Designing a minibinder against a Flavobacteriales thioesterase domain-containing protein

The most distinctive residue of this site is a loop lysine, the second in a consecutive pair, which several binder residues approach at once. It belongs to a thioesterase domain-containing protein from Flavobacteriales, shown here as what may be a single domain. Every structure and binding effect below is predicted by computation, and none is measured.

Target: MDNRFSKAEKIRFQHCDFAGIVFYPRYFVMLNDLVEDWFEEALGYSFNDMHPNYGVPTVNVNTNFHKPARLGEHITKSLYIEKLGKKSVVYRFAFTNAQGDQIVEGEGTLVFIEKDEKGGLKSKAWTEELLNKMRPFVSNP

Starting binder, 86 residues: SNLPPVPHKLIINLILNGELIILDVTVEVDEDGIIEDVDVDAPKGISVIHDDDNNLYVLVEVGGRLWIGQFKWDPDEKEVTVRRNV

The two are predicted to dock like this:
């Protein structure tokens, strides 16, 4: 899987309910962190670089929960691009435990946007530089 | 494709806090029926963006960002349909 971006995560008390199992909304915070890290580390275009005139809002996400994650576990968060568009990207993600089991997986859609002259938001095409940096992550060229 | 995008006008109606908001939206469509651009004269805090699959997303920015509708442009019928409210 050479087309994946990956980050390690330790499941901490802040992620968990009183039973020591991840409360499911915390996975979406971890997912957003993964996407943010991907843009910064792999694409060289952090959310800090985008703000305030550009952004990559999530317009859709779907998720399947397979196994719980527990306090103290070390998991791997990964993503790859399923579909690279002119102004958007569909990625697939997975969080896996140390045994290689899927904890959660799914897909998300990001749309690249810019602030227009009126302060509203419009869809914007990826630059050629960004497209070139994204292409290594595409699963199905 | 040497042809310039063709504009199409449409109306998106929204109910926000019990009020009807009417958005006059222009989609610019290429020769393959794909949206290249979307223009709207919307109230402050309301925007319409699009992806690469003819989906339009209405974004409301009231103390944070909130999606209030997803619409699909049909290039043959030259109209939108509601795909999902979240």
């Amino acid at each position: 899987m050479d087309n994946r971006f990956s980050k390690a995560e330790k499941i901490r008390f802040q992620h968990c309910d009183f039973a020591g199992i991840v409360f499911y909304p915390r996975y979406f915070v971890m997912l957003n962190d993964l996407v943010e890290d991907w843009f910064e580390e792999a694409l060289g275009y952090s959310f800090n670089d985008m703000h305030p005139n550009y952004g990559v809002p999530t317009v859709n996400v779907n998720t399947n929960f397979h196994k719980p994650a527990r306090l103290g576990e070390h998991i791997t968060k990964s993503l790859y691009i399923e579909k690279l568009g002119k102004k958007s990207v569909v990625y697939r993600f997975a969080f896996t435990n140390a045994q290689g089991d899927q904890i959660v997986e799914g897909e998300g859609t990001l749309v690249f946007i810019e602030k227009d002259e009126k302060g509203g938001l419009k869809s914007k095409a990826w630059t050629e530089e960004l497209l070139n940096k994204m292409r290594p992550f595409v699963s199905n060229p | 494709s040497n042809l310039p995008p063709v504009p199409h006008k449409l109306i998106i109606n929204l109910i926000l806090n019990g009020e009807l908001i009417i958005l006059d939206v222009t989609v610019e469509v290429d020769e393959d029926g794909i949206i290249e651009d979307v223009d709207v004269d919307a109230p402050k805090g309301i925007s319409v963006i699009h992806d690469d699959d003819n989906n339009l997303y209405v974004l409301v920015e009231v103390g944070g960002r909130l999606w209030i509708g997803q619409f699909k442009w049909d290039p043959d019928e030259k109209e939108v349909t509601v795909r999902r409210n979240v």

That lysine is Lys87, in the target loop from Gly85 to Lys87, which the binder meets with Glu36, His50 and Asp52. Nearby target strands present the hydrophobic Val59, Val111, Ile113 and Leu121, while Lys83, Lys118 and Lys122 add positive charge. Each mutant changes the binder and is compared with the reference, the best design so far.

1. Scored: valine 48 to isoleucine. Predicted verdict: neutral. This strand residue only grazes target Leu121, before and after. The extra carbon finds no new packing, and the starting design remains the reference.

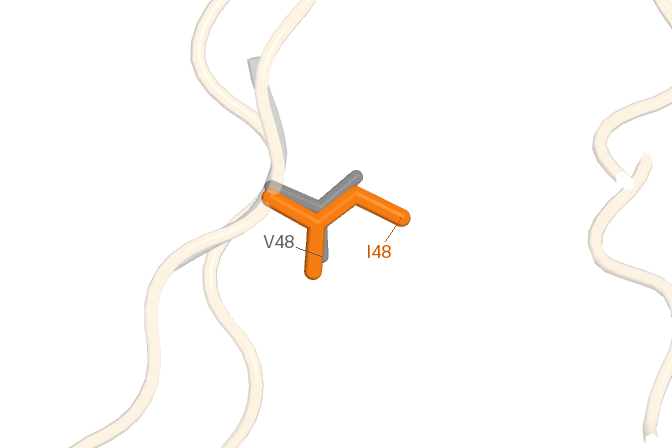
Valine 48 to isoleucine, with no target residue close enough to draw; close-ups show the old side chain in gray, the new in orange and target residues in blue. Each close-up shows one of several predicted models, with close polar atoms joined by dashes; the description keeps to bonds found in a majority of the models.

2. Assuming the binder changes isoleucine 49 to arginine, the complex is predicted to be far less stable. From its strand, Ile49 packs against target Val111, Ile113, Leu121 and Lys122. The mutant has no reliable modelled pose, but a positive charge is plausibly unwelcome on a hydrophobic patch bordered by lysine.

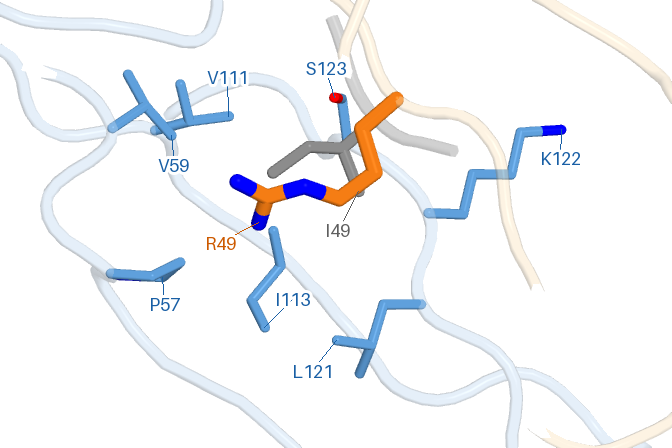
Isoleucine 49 to arginine, with target Val111, Ile113, Leu121 and Lys122.

3. Scoring tyrosine 57 to aspartate suggests much poorer binding. Tyr57, on the next binder strand, rests against target Val59. Aspartate offers a short, charged group in place of a broad ring, probably a poor partner for valine. The mutant cannot be placed with confidence, so its contacts are unknown.

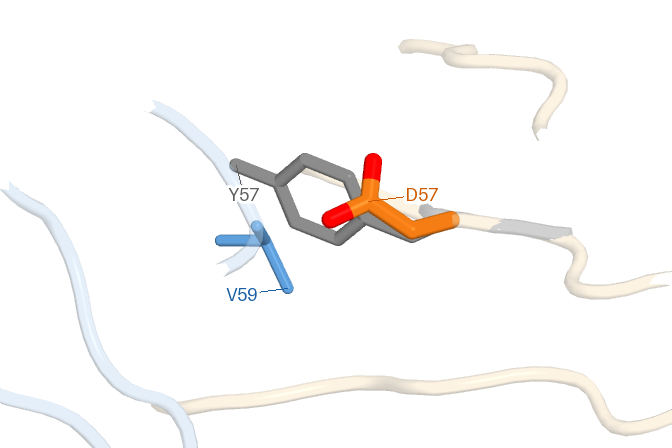
Tyrosine 57 to aspartate, laid onto the earlier design's pose, with target Val59.

4. Scored: isoleucine 49 to tryptophan. Predicted verdict: loss. The ring keeps all the isoleucine's partners and reaches target Ser123 as well, but the backbone of binder Asp52 loses its hydrogen bond to target Ser88. The bulk may push the neighboring loop out of position.

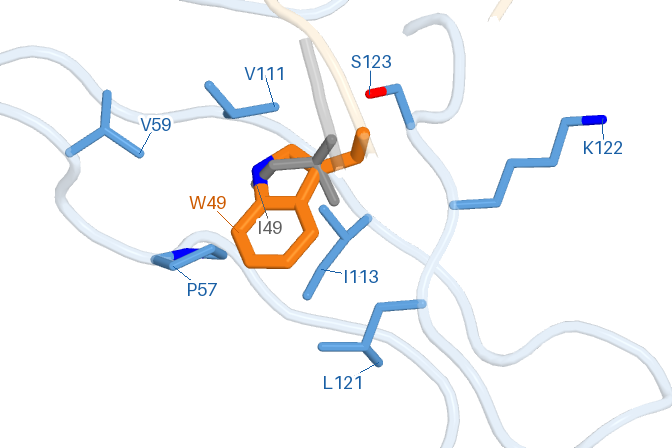
Isoleucine 49 to tryptophan, with target Val111, Ile113, Leu121, Lys122 and Ser123.

5. With aspartate 52 changed to leucine, the complex is expected to be far less stable. Asp52, in a binder loop, hydrogen-bonds to the target backbone at Lys86, Lys87 and Ser88, and to the Ser88 side chain. Leucine packs on target Lys83 and Gly85 but keeps only the bond from its own backbone to Ser88, and binder Ile49 loses touch with target Leu121. New polar contacts from binder Glu36, Asp53 and Gln70 do not compensate, which suggests that the carboxylate anchors this loop.

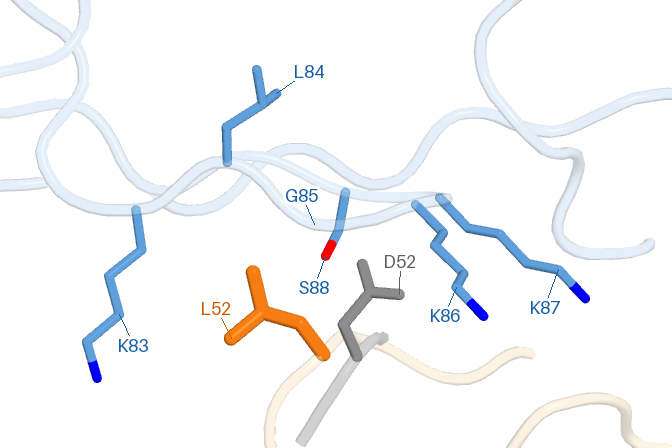
Aspartate 52 to leucine, with target Lys83 through Ser88.

6. Scoring histidine 50 to proline suggests poorer binding. His50, a strand residue, hydrogen-bonds to target Lys87 and, through its backbone, to target Ser123. Proline, with neither a polar side chain nor a backbone NH, keeps the packing but loses the bonds. Target Lys87 also trades its bond to binder Glu36 for links to Ile35, Asp51 and Asp52, apparently an insufficient exchange.

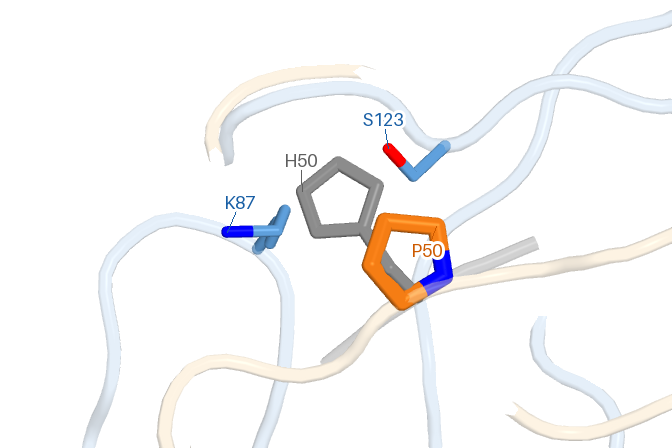
Histidine 50 to proline, with target Lys87 and Ser123.

7. Scored: glutamate 36 to asparagine. Predicted verdict: neutral. This strand position bonds to target Lys87 through its backbone, which asparagine does equally well. The negative charge seems dispensable here.

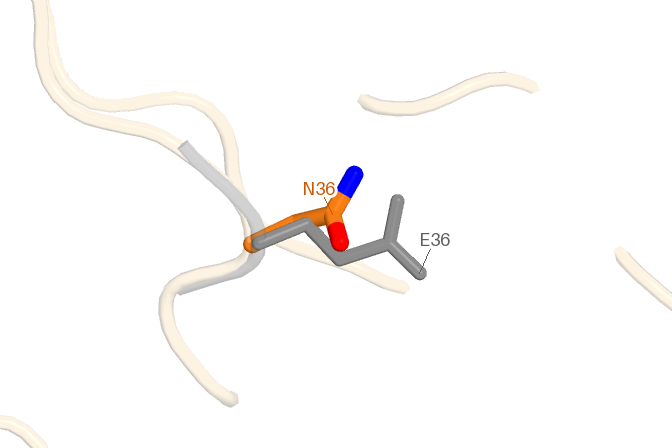
Glutamate 36 to asparagine, with no target residue near enough to show.

8. Assuming the binder changes aspartate 51 to lysine, the modelled complex is much less stable. Asp51, in the loop, makes only glancing contact with target Ser88 and Val111, and the mutant yields no trustworthy pose. The old contacts do not explain so large an effect. Repulsion from target Lys87 or a distorted binder loop are both possible.

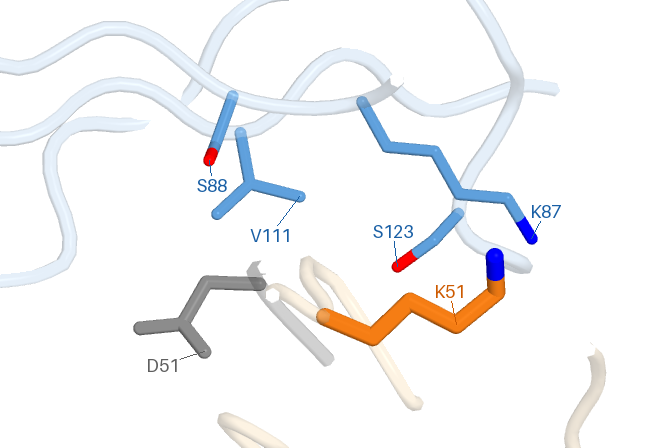
Aspartate 51 to lysine, overlaid on the earlier design's pose, with target Lys87, Ser88, Val111 and Ser123.

9. Scoring aspartate 52 to glutamate suggests poorer binding. Glutamate still bonds to the backbone of target Lys86 and Lys87 and to the Ser88 side chain, but the backbone-mediated bonds with Ser88 disappear. Binder Asp53 gains a salt bridge to target Lys83, and Arg84 a bond to target Val59, without making up the difference. Read alongside leucine, this implies that both the carboxylate and its short reach matter.

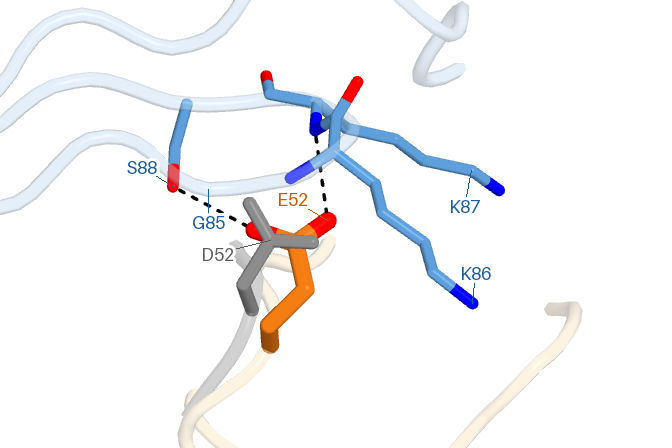
Aspartate 52 to glutamate, with target Gly85, Lys86, Lys87 and Ser88.

10. Scored: aspartate 41 to glutamate. Predicted verdict: neutral. The salt bridge from this loop position to target Lys118 fades to a light touch. It probably contributes little, as is common for ion pairs exposed to water.

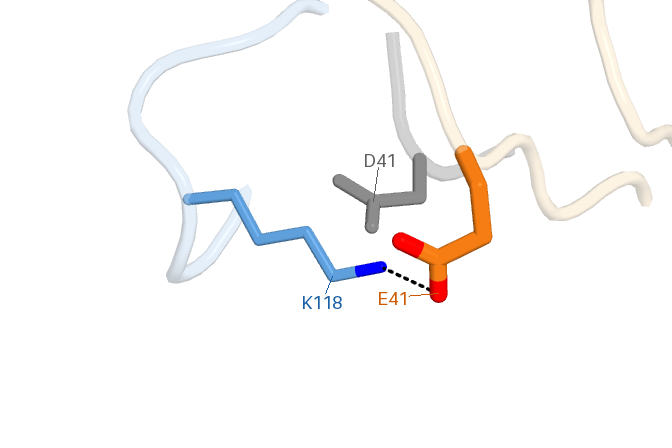
Aspartate 41 to glutamate, with target Lys118.

11. With histidine 50 changed to aspartate, the complex is expected to be about as stable as before. Aspartate forms a salt bridge with target Lys87, keeps the backbone bond to Ser123 and adds a side-chain bond to it. Elsewhere, binder Arg84 gains a bond to target Val59, while Val38 loses one to target Lys122. Unlike proline, both tolerated residues can hydrogen-bond here, which may be what counts.

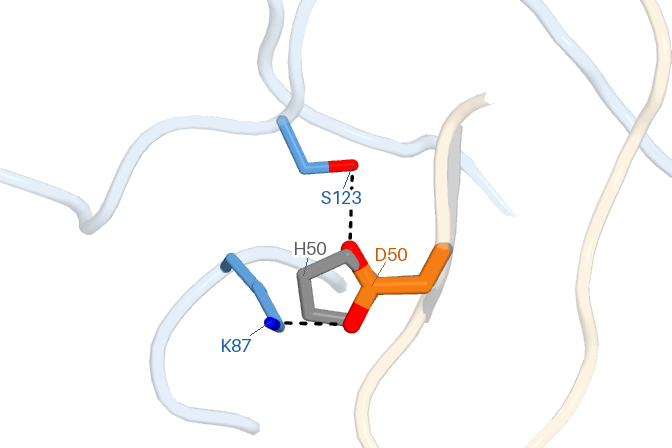
Histidine 50 to aspartate, with target Lys87 and Ser123.

12. Scoring isoleucine 49 to phenylalanine suggests essentially unchanged binding. The ring keeps target Val111, Ile113 and Lys122, gives up Leu121 and picks up Val59 and Ser123. Smaller than tryptophan, it seems to cover the patch without disturbing binder Asp52. Isoleucine stays in the reference.

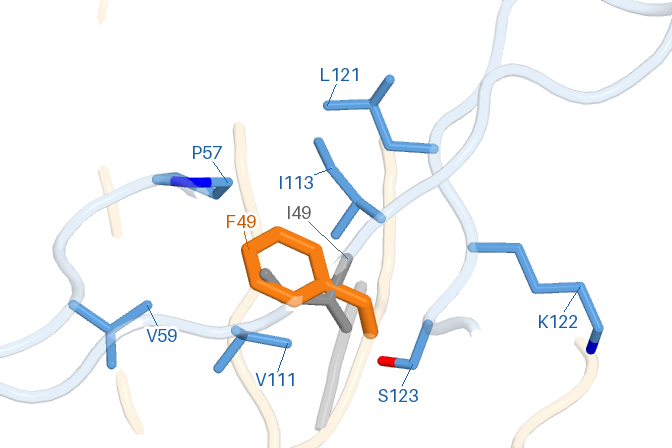
Isoleucine 49 to phenylalanine, with target Val59, Val111, Ile113 and Leu121 through Ser123.

13. Scored: aspartate 53 to glutamate. Predicted verdict: neutral. The longer side chain turns a faint loop contact with target Lys83 into a salt bridge. As at position 41, an individual ion pair appears to matter little.

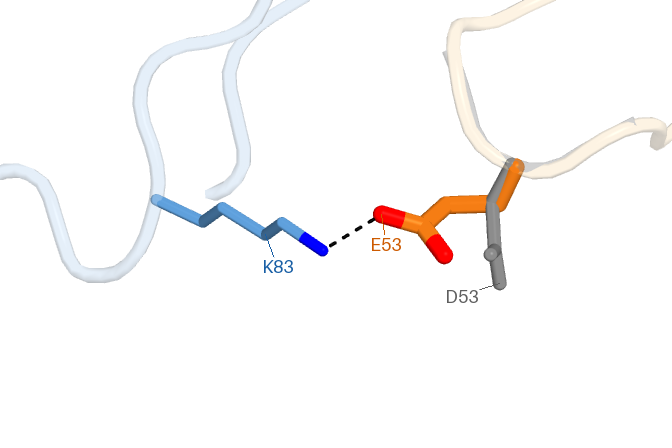
Aspartate 53 to glutamate, with target Lys83.

14. Assuming the binder changes valine 38 to alanine, the complex is predicted to be more stable. Val38, on a strand, makes a backbone hydrogen bond to target Lys122, whereas alanine only brushes that residue. The contacts do not account for the gain, though a smaller side chain might let the binder settle differently. This mutant becomes the reference.

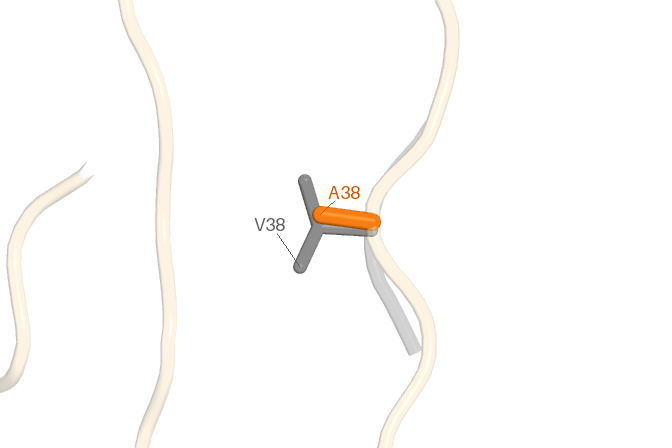
Valine 38 to alanine, with no target residue within drawing range.

15. Scoring arginine 84 to isoleucine suggests better binding. Neither residue holds a lasting target contact from this strand, but binder Gln70 now hydrogen-bonds to target Asn60. The benefit is presumably indirect: isoleucine suits strands, and the mutation removes a positive charge from a binder facing many lysines. The reference now carries Ala38 and Ile84.

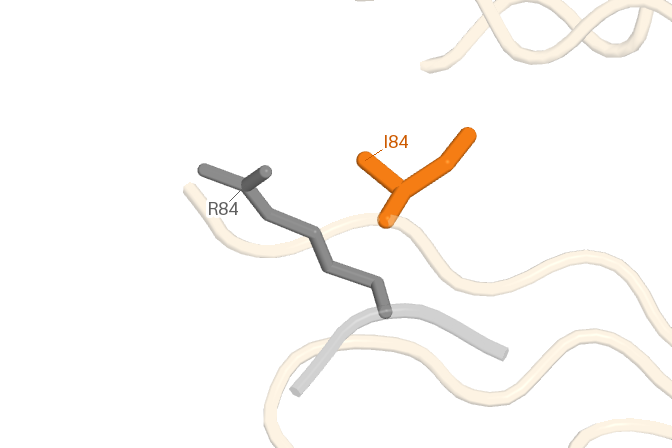
Arginine 84 to isoleucine, with no target residue close enough to appear.

16. Scored: asparagine 17 to aspartate. Predicted verdict: neutral. This loop position has no persistent target contact in either form. Adding negative charge away from the interface brings no evident benefit, and the mutation is not kept.

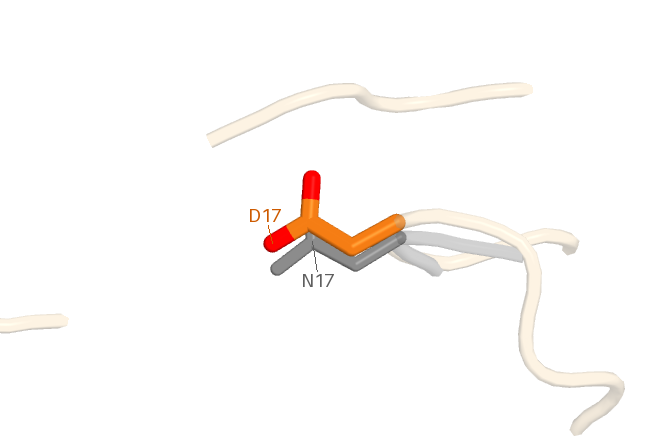
Asparagine 17 to aspartate, with no target residue near enough to draw.

17. With isoleucine 49 changed to methionine, the complex is expected to be far less stable. Methionine still packs on target Val111 and Ile113 but loses Leu121 and Lys122. Hydrophobicity alone is evidently not enough. A flexible, unbranched chain may fill the patch less well than isoleucine or phenylalanine, both of which reach Lys122.

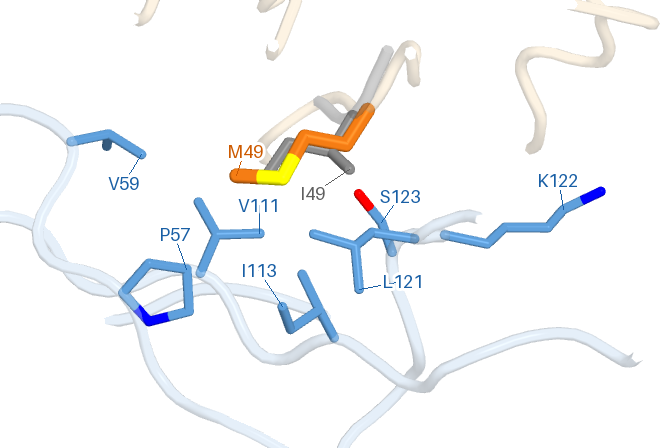
Isoleucine 49 to methionine, with target Val111, Ile113, Leu121 and Lys122.

18. Scoring glutamate 31 to aspartate suggests unchanged binding. The mutation shortens a loop side chain and preserves its charge, and neither version engages the target steadily. The reference stands.

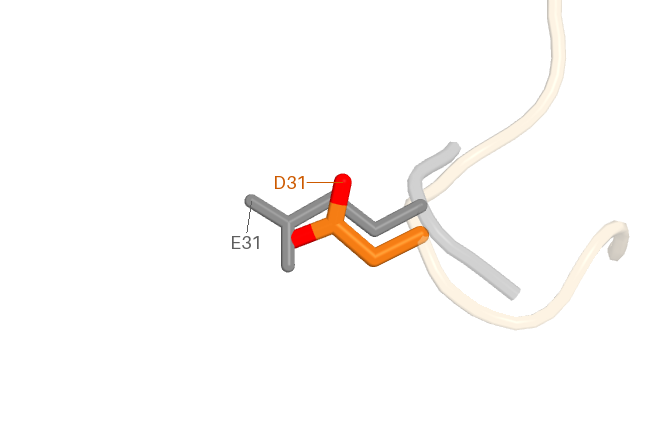
Glutamate 31 to aspartate, with no target residue close enough to show.

The best design is mutant 15, combining valine 38 to alanine with arginine 84 to isoleucine. It is predicted to bind far better than the start, with a confidently modelled interface.

Final binder: SNLPPVPHKLIINLILNGELIILDVTVEVDEDGIIEDADVDAPKGISVIHDDDNNLYVLVEVGGRLWIGQFKWDPDEKEVTVRINV

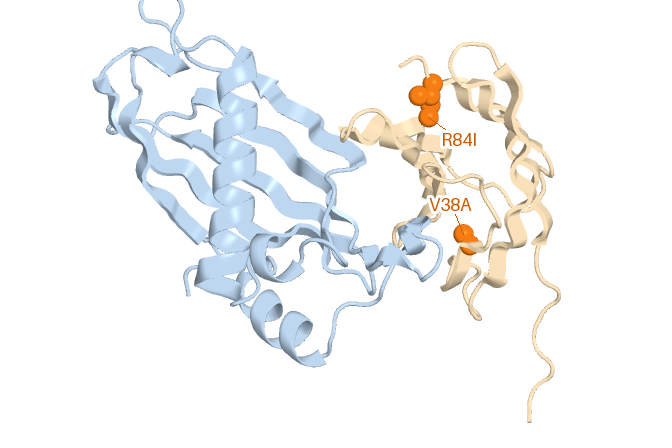
The final complex, with the target in pale blue, the binder in pale orange and the side chains that differ from the start as orange spheres.

The predictions favor a binder that pairs fitted hydrophobic packing with close hydrogen bonding. Position 49 needs isoleucine or phenylalanine against target Val111, Ile113 and Lys122. Position 52 needs aspartate to grip the target from Lys86 to Ser88. Between them, position 50 takes histidine or aspartate to bond with target Lys87 and Ser123, and position 51 is best left as aspartate. Tyr57 should stay against target Val59. Alanine at 38 and isoleucine at 84 are favored too, apparently indirectly, while the salt bridges to target Lys83 and Lys118 seem optional.

The predictions argue against arginine, methionine or tryptophan at 49, proline at 50, lysine at 51, leucine or even glutamate at 52, and aspartate at 57.